The target was CheW from Clostridiaceae, a chemotaxis protein that couples chemoreceptors to the kinase CheA. Its site combined largely hydrophobic strands with loops bearing both nonpolar and polar side chains.

Target sequence, possibly a single domain: MNANVENNKQYVIFKLEDEFYGVPITFVETIEKVTEITRVPNSPHYVKGVINLRGEVVPVIDLRRRFQFQDKELTEESRIIVLALEDINVGFLVEGSSEVLTIEPDDIDKTTNFVNSFDDDYISGIGKVKDRMIIIVNIYKILGIEAN

Starting design, a helical minibinder of 84 residues: GKKELKKEIKELIVKLYDYNKEPEEEDDEEELEFQKKNPDLVEEGWDLIWDSFEVLLKGDEEEMEKMIKKMEKVEKKFKEAINQ

Co-folded model of the target and the binder:
Amino acid sequence: MNANVENNKQYVIFKLEDEFYGVPITFVETIEKVTEITRVPNSPHYVKGVINLRGEVVPVIDLRRRFQFQDKELTEESRIIVLALEDINVGFLVEGSSEVLTIEPDDIDKTTNFVNSFDDDYISGIGKVKDRMIIIVNIYKILGIEAN
Amino acid sequence: GKKELKKEIKELIVKLYDYNKEPEEEDDEEELEFQKKNPDLVEEGWDLIWDSFEVLLKGDEEEMEKMIKKMEKVEKKFKEAINQ
């Protein structure tokens, strides 16, 4: 059993609006506590701002706004999930993230009813682990770019 | 090529960010005063930082070269304004 097979089944779990979401762990560079996010004027409303992460300026997407939820105050549980995409890092601001789960491919329904909705472009599937539903996000759609 | 252009854009982002960020130390009072006196330039710097992320994500080499020229021009404006 090799690490690549196990990593392909692992997801970083995060919380938004009382639901659990997942991103493939292979995209995740690090998870940071929210300290200081510098606002960037004239950015799309779903962009929270930028952070300086060890000398690199990283844009931070406010996932609540991207998914059209109401604004909510940051808490001590808020996190920035930093994703590595080829030559650039991008952060997702989420309400919490403390878990990594393995989700078997057979337990992911990629023909989700969310795809029937015009606003469901950000969802790539629904994973079920034990008695939990995990909404698997499409990172490229959230960023508005195309997958290679 | 494209990787070299992306590296240059990232370096310029850091330079513009350093001009626009809130000063970290008390002896940076001069930088705070500069930012208060030059609000349009600070806004221009932030606009370019955001536009440059879109170029990094979606842009071709021509767009990257144009962005670099714009960023260097604004960097020069910051340098000139500081020396007044």

All structures and effects on binding here were computed, so they are plausible estimates and not measurements.

At the outset, the binder's first helix laid Ile13 and Tyr17 against target Val57, while Lys6 and Lys10 reached target Asp87. Its third helix set Trp46 and Trp50 along the target loop from Thr38 to Val47, Phe53 on the strands, and Leu56 and Leu57 beside target Ile88. Each round was compared with the baseline, the best design up to that point.

Round 1 tried Leu57→Met in the third helix, best thought of as neutral for predicted binding. Leucine had touched target Ile88 and Ile145, whereas methionine kept only Ile145. This position's contact with Ile88 therefore appeared dispensable, and the baseline stayed as it was.

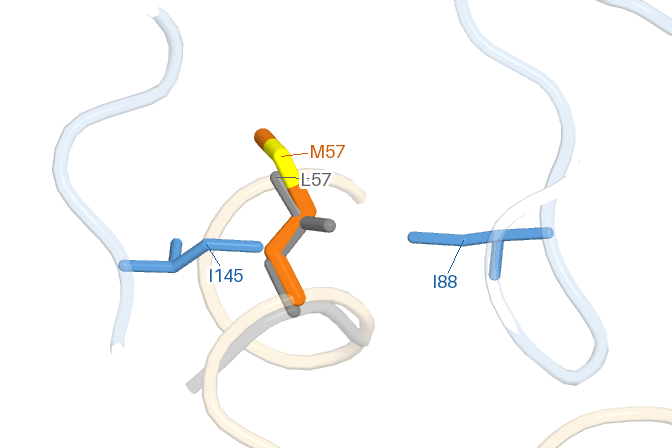
Leu57→Met beside target Ile88 and Ile145, with the old side chain in gray, the new in orange and target residues in blue. Only one of the repeated predictions is pictured each time, with dashes for its possible hydrogen bonds; the text follows the consensus of the predictions, so the two can differ.

In round 2, the Lys10→Asn variant was expected to bind less tightly than the baseline. Lysine had reached from the first helix to hydrogen-bond with the backbone of target Asp87, which asparagine only grazed. The shorter side chain probably could not span the gap, so lysine stayed.

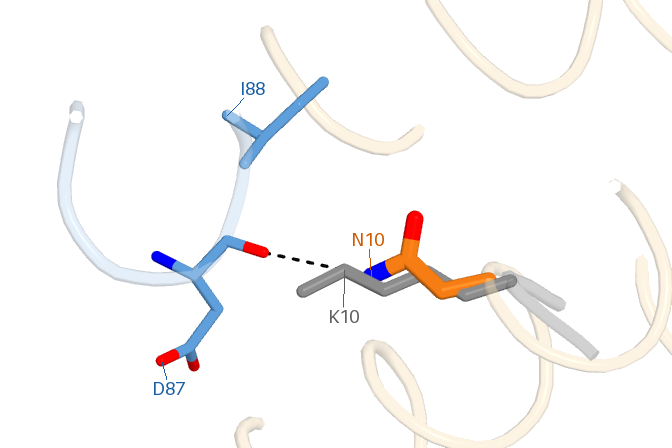
Lys10→Asn with target Asp87 and Ile88.

Round 3 placed Tyr17→Phe in the first helix, where it was predicted to disfavor binding. Tyrosine had rested on target Val50, Asn52 and Val57, but the variant could not be positioned reliably. Phenylalanine lacks only the hydroxyl, suggesting that this polar tip suited a patch containing an asparagine. Tyrosine was kept.

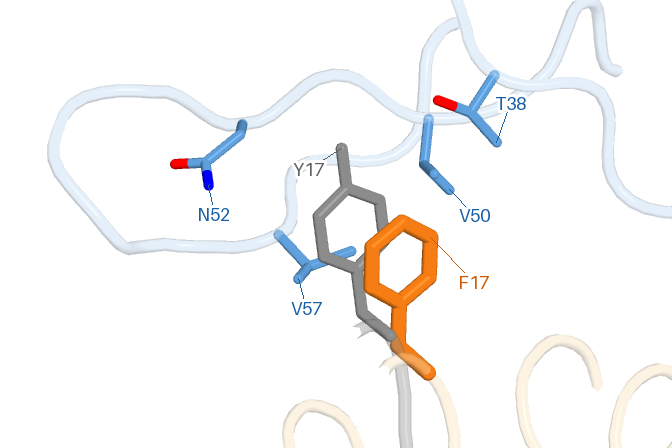
Tyr17→Phe with target Thr38, Val50, Asn52 and Val57.

Round 4 looked at Tyr17→Trp, and the predicted call was greatly reduced binding. Again, tyrosine's contacts gave way to an uncertain placement. The larger indole may have fitted poorly, and the two rounds together implied that an aromatic ring alone was not enough here. The baseline stood.

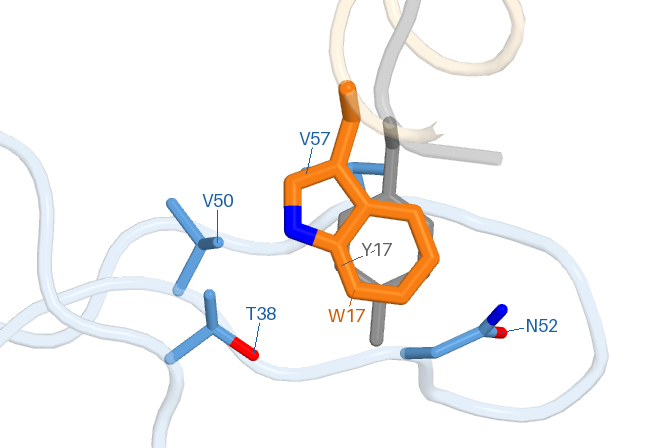
Tyr17→Trp with target Thr38, Val50, Asn52 and Val57.

In round 5, Val14→Leu seemed to help modelled binding. Valine, in the first helix, had only brushed target Gly55 and Val57, while leucine settled against both. Its extra carbon plausibly filled space beside the glycine, which has no side chain. Binder Lys3 also gained contact with target Asp87, and the variant became the baseline.

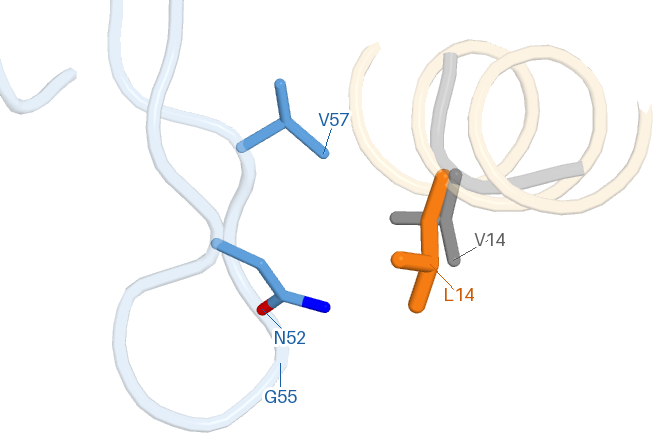
Val14→Leu with target Asn52, Gly55 and Val57.

Round 6 brought Lys6→Ile + Glu22→Pro, a predicted upgrade to binding. In the baseline, Lys6 had formed a salt bridge and a backbone hydrogen bond with target Glu86; isoleucine instead leaned on Asp87. In a binder loop, Glu22 had lacked a steady partner, whereas proline met target Thr38. Binder Lys2 gained a salt bridge to Asp87 as Lys3 lost its contact there.

New packing or a stiffer loop might have explained the gain, but neither substitution was tested alone. Both were carried forward.

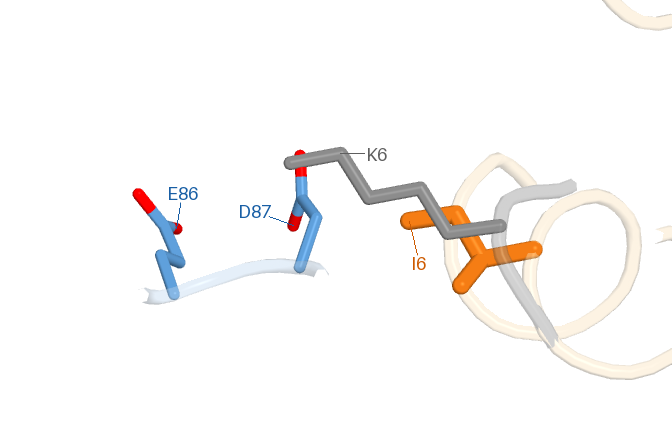
Lys6→Ile with target Glu86 and Asp87.

In round 7, the Ile13→Met + Phe53→Met variant was expected to bind far less tightly than the baseline. Met13 preserved isoleucine's contact with target Val57. Met53 kept target Val50 and Pro59 but lost Val57, and binder Glu43 lost a hydrogen bond to target Asn42. Flexible methionines may have covered these hydrophobic strands less snugly than a branched chain and a flat ring, though their separate effects were unknown. Neither was kept.

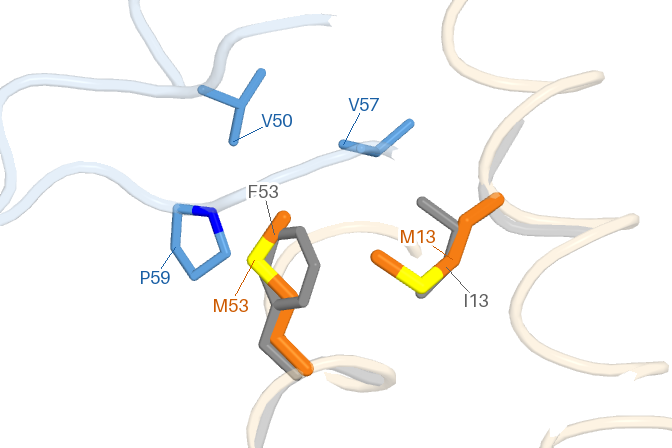
Ile13→Met + Phe53→Met with target Val50, Val57 and Pro59.

Round 8 put Leu56→Asn in the third helix, with a roughly neutral influence on computed binding. Asparagine touched target Ile88 as leucine had, suggesting that this spot did not demand a hydrophobic residue. Elsewhere, binder Lys3 and Lys10 gained contacts with target Asp87 and Glu56, respectively, while the binder's Lys2 salt bridge and Glu43 hydrogen bond disappeared. The baseline was unchanged.

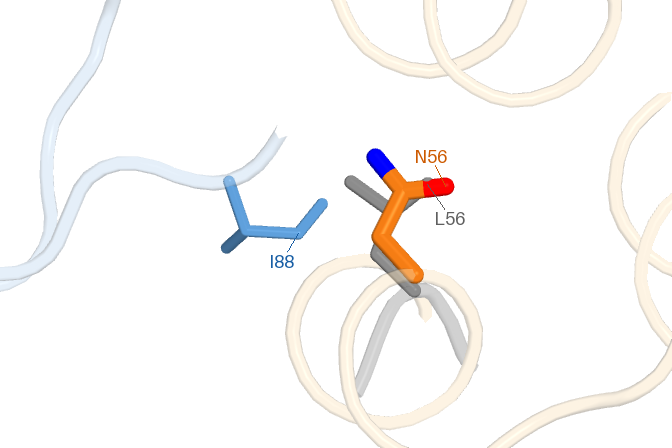
Leu56→Asn with target Ile88.

Round 9 examined Leu57→Ala, and the prediction was essentially no change in binding. Like methionine, alanine kept target Ile145 and gave up Ile88. Tolerance of so small a side chain suggested that leucine's bulk contributed little, although leucine remained in the baseline.

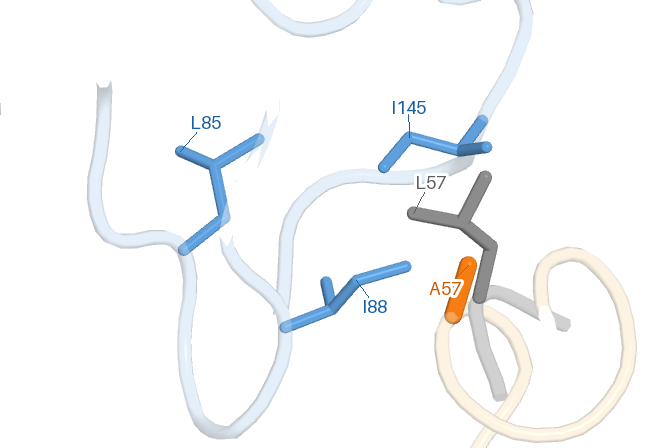
Leu57→Ala with target Leu85, Ile88 and Ile145.

In round 10, Asp47→Trp + Leu57→Val seemed to hurt predicted binding. Asp47, in the third helix, had hydrogen-bonded to target Asn42, whereas tryptophan merely lay against it. Valine retained contact with target Ile88 and Ile145. Given the earlier tolerance at position 57, the lost hydrogen bond was the likelier cause, though it was not isolated. The pair was dropped.

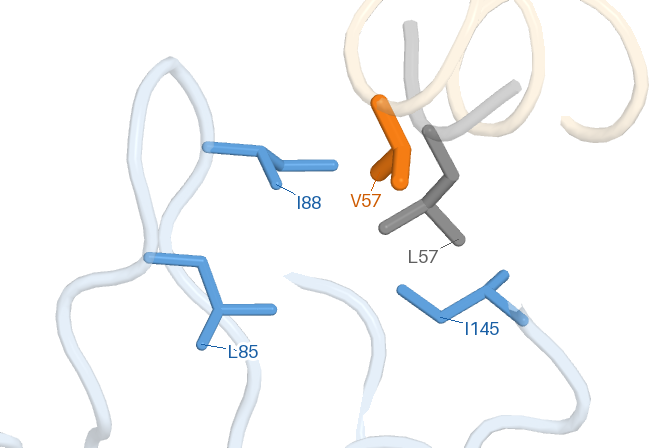
Leu57→Val with target Leu85, Ile88 and Ile145.

Round 11 tried Asp47→Asn + Leu56→Phe, best read as a downgrade to modelled binding. Asn47 lost the hydrogen bond and only skimmed target Pro41 and Asn42. Phe56 still met target Ile88, while binder Lys2 lost its salt bridge. Aspartate's charged carboxylate may have been a better acceptor than the similarly sized amide, but the larger ring at position 56 could also have contributed. The baseline held.

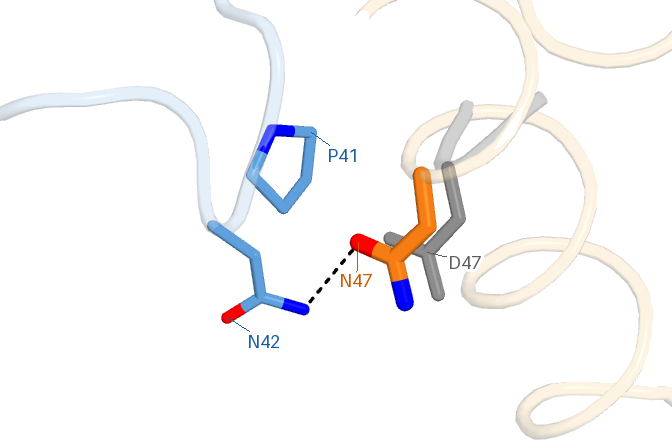
Asp47→Asn with target Pro41 and Asn42.

In round 12, the Lys2→Arg variant was expected to bind about as well as the baseline. Both side chains formed a salt bridge from the start of the first helix to target Asp87. Either positive group apparently served, and lysine stayed.

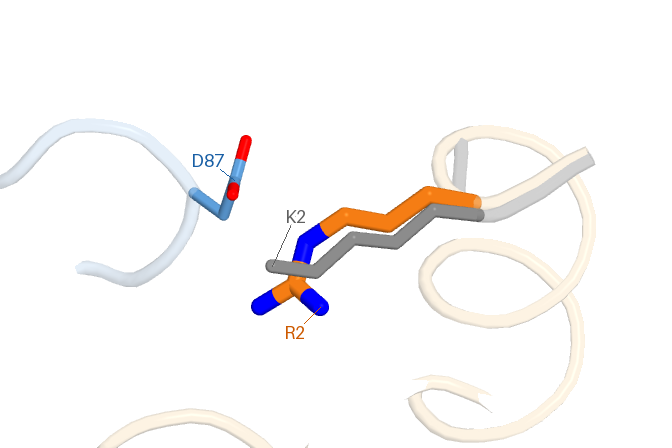
Lys2→Arg with target Asp87.

Round 13 introduced Ile13→Tyr + Glu43→Leu within the binding region and was predicted to disfavor binding strongly. Ile13 had sat on target Val57, and Glu43, in the third helix, had hydrogen-bonded to target Asn42. The variant had no dependable placement, so its contacts could not explain the result. Crowding by tyrosine and loss of a polar partner were both possible, and neither substitution was retained.

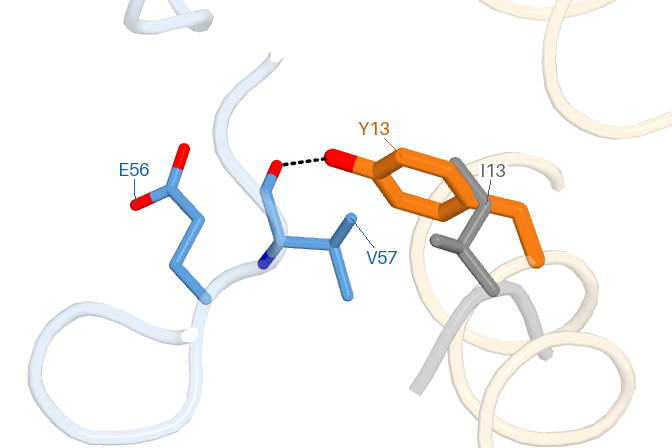
Ile13→Tyr with target Glu56 and Val57.

Round 14 looked at Lys10→Ile + Asp47→Leu, and the computed verdict was sharply reduced binding. Lys10 had made a salt bridge to target Glu56 as well as its bond to the Asp87 backbone; isoleucine scarcely reached Asp87. Leu47 touched target Asn42 but could not replace aspartate's hydrogen bond. Binder Lys2 and Ile6 also lost their interactions with Asp87, and Leu14 lost target Val57. Removing polar anchors from two helices probably loosened the wider interface, and the pair was discarded.

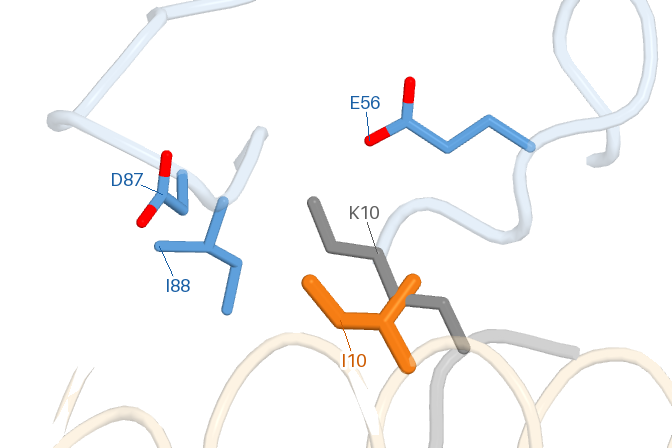
Lys10→Ile with target Glu56, Asp87 and Ile88.

In round 15, Ser52→Gly appeared to help predicted binding. Neither residue at this third-helix position made steady contact with the target. Binder Lys3 regained target Asp87, while the binder lost its Lys2 salt bridge, its Glu43 hydrogen bond and the contact of Leu57 with target Ile88. These shifts did not explain the gain, and glycine usually destabilizes helices. The variant became the baseline.

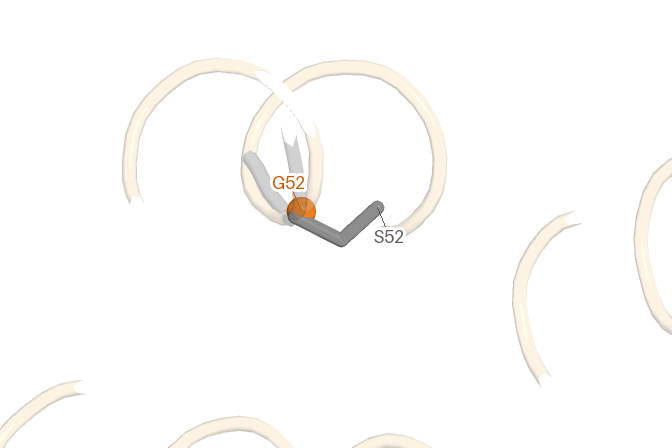
Ser52→Gly, with no target residue near enough to be drawn.

Round 16 tried Lys79→Glu, best thought of as neutral for computed binding. In the fourth helix, neither side chain engaged the target steadily, which was probably why reversing the charge mattered so little. It was not adopted.

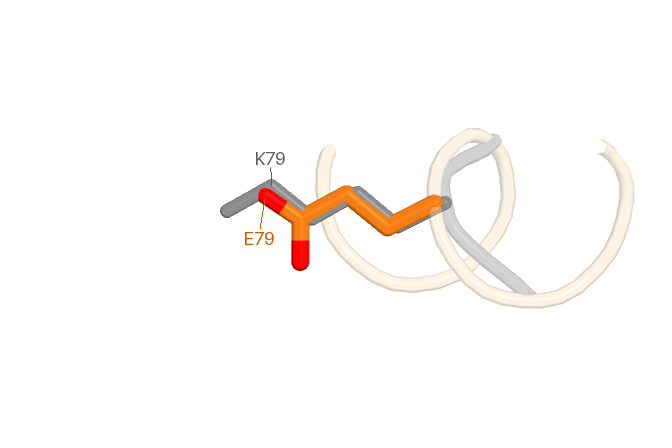
Lys79→Glu, with no target residue near enough to be drawn.

The best design came from round 15 and carried Lys6→Ile + Val14→Leu + Glu22→Pro + Ser52→Gly. It was predicted to bind far better than the starting design, with a confidently modelled interface.

Final sequence: GKKELIKEIKELILKLYDYNKPPEEEDDEEELEFQKKNPDLVEEGWDLIWDGFEVLLKGDEEEMEKMIKKMEKVEKKFKEAINQ

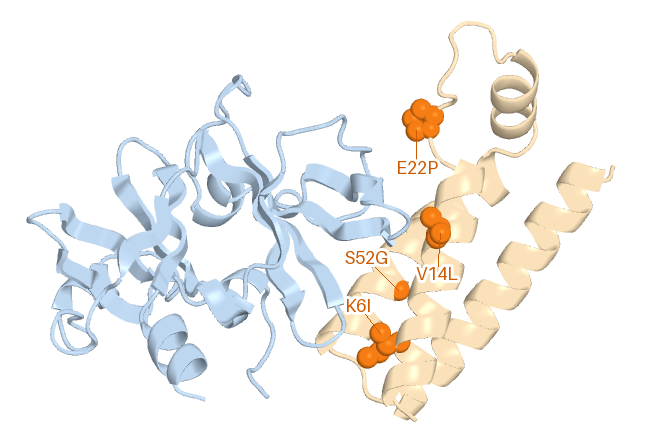
The final complex, with the target in pale blue, the binder in pale orange and side chains that differ from the start as orange spheres.

Overall, the predictions favored a close hydrophobic fit around target Val50, Val57 and Pro59, supplied by binder Ile13, Leu14, Tyr17 and Phe53. Leucine outperformed valine at position 14, and tyrosine outperformed both other aromatics tried at 17. Binder Trp46 and Trp50 covered the neighboring target loop, although neither was varied. Around this core, the favored designs kept two polar anchors: a long, positive Lys10 for target Glu56 and the Asp87 backbone, and an acceptor, Asp47, for target Asn42, the latter supported only by paired substitutions. Binder Ile6 and Pro22 were favored as a pair, and Gly52 for reasons that remained unclear.

The predictions tolerated the single substitutions tried at binder positions 2, 56, 57 and 79. They argued against replacing Tyr17, shortening Lys10, making the polar anchors hydrophobic, or exchanging Ile13 and Phe53 together for flexible methionines.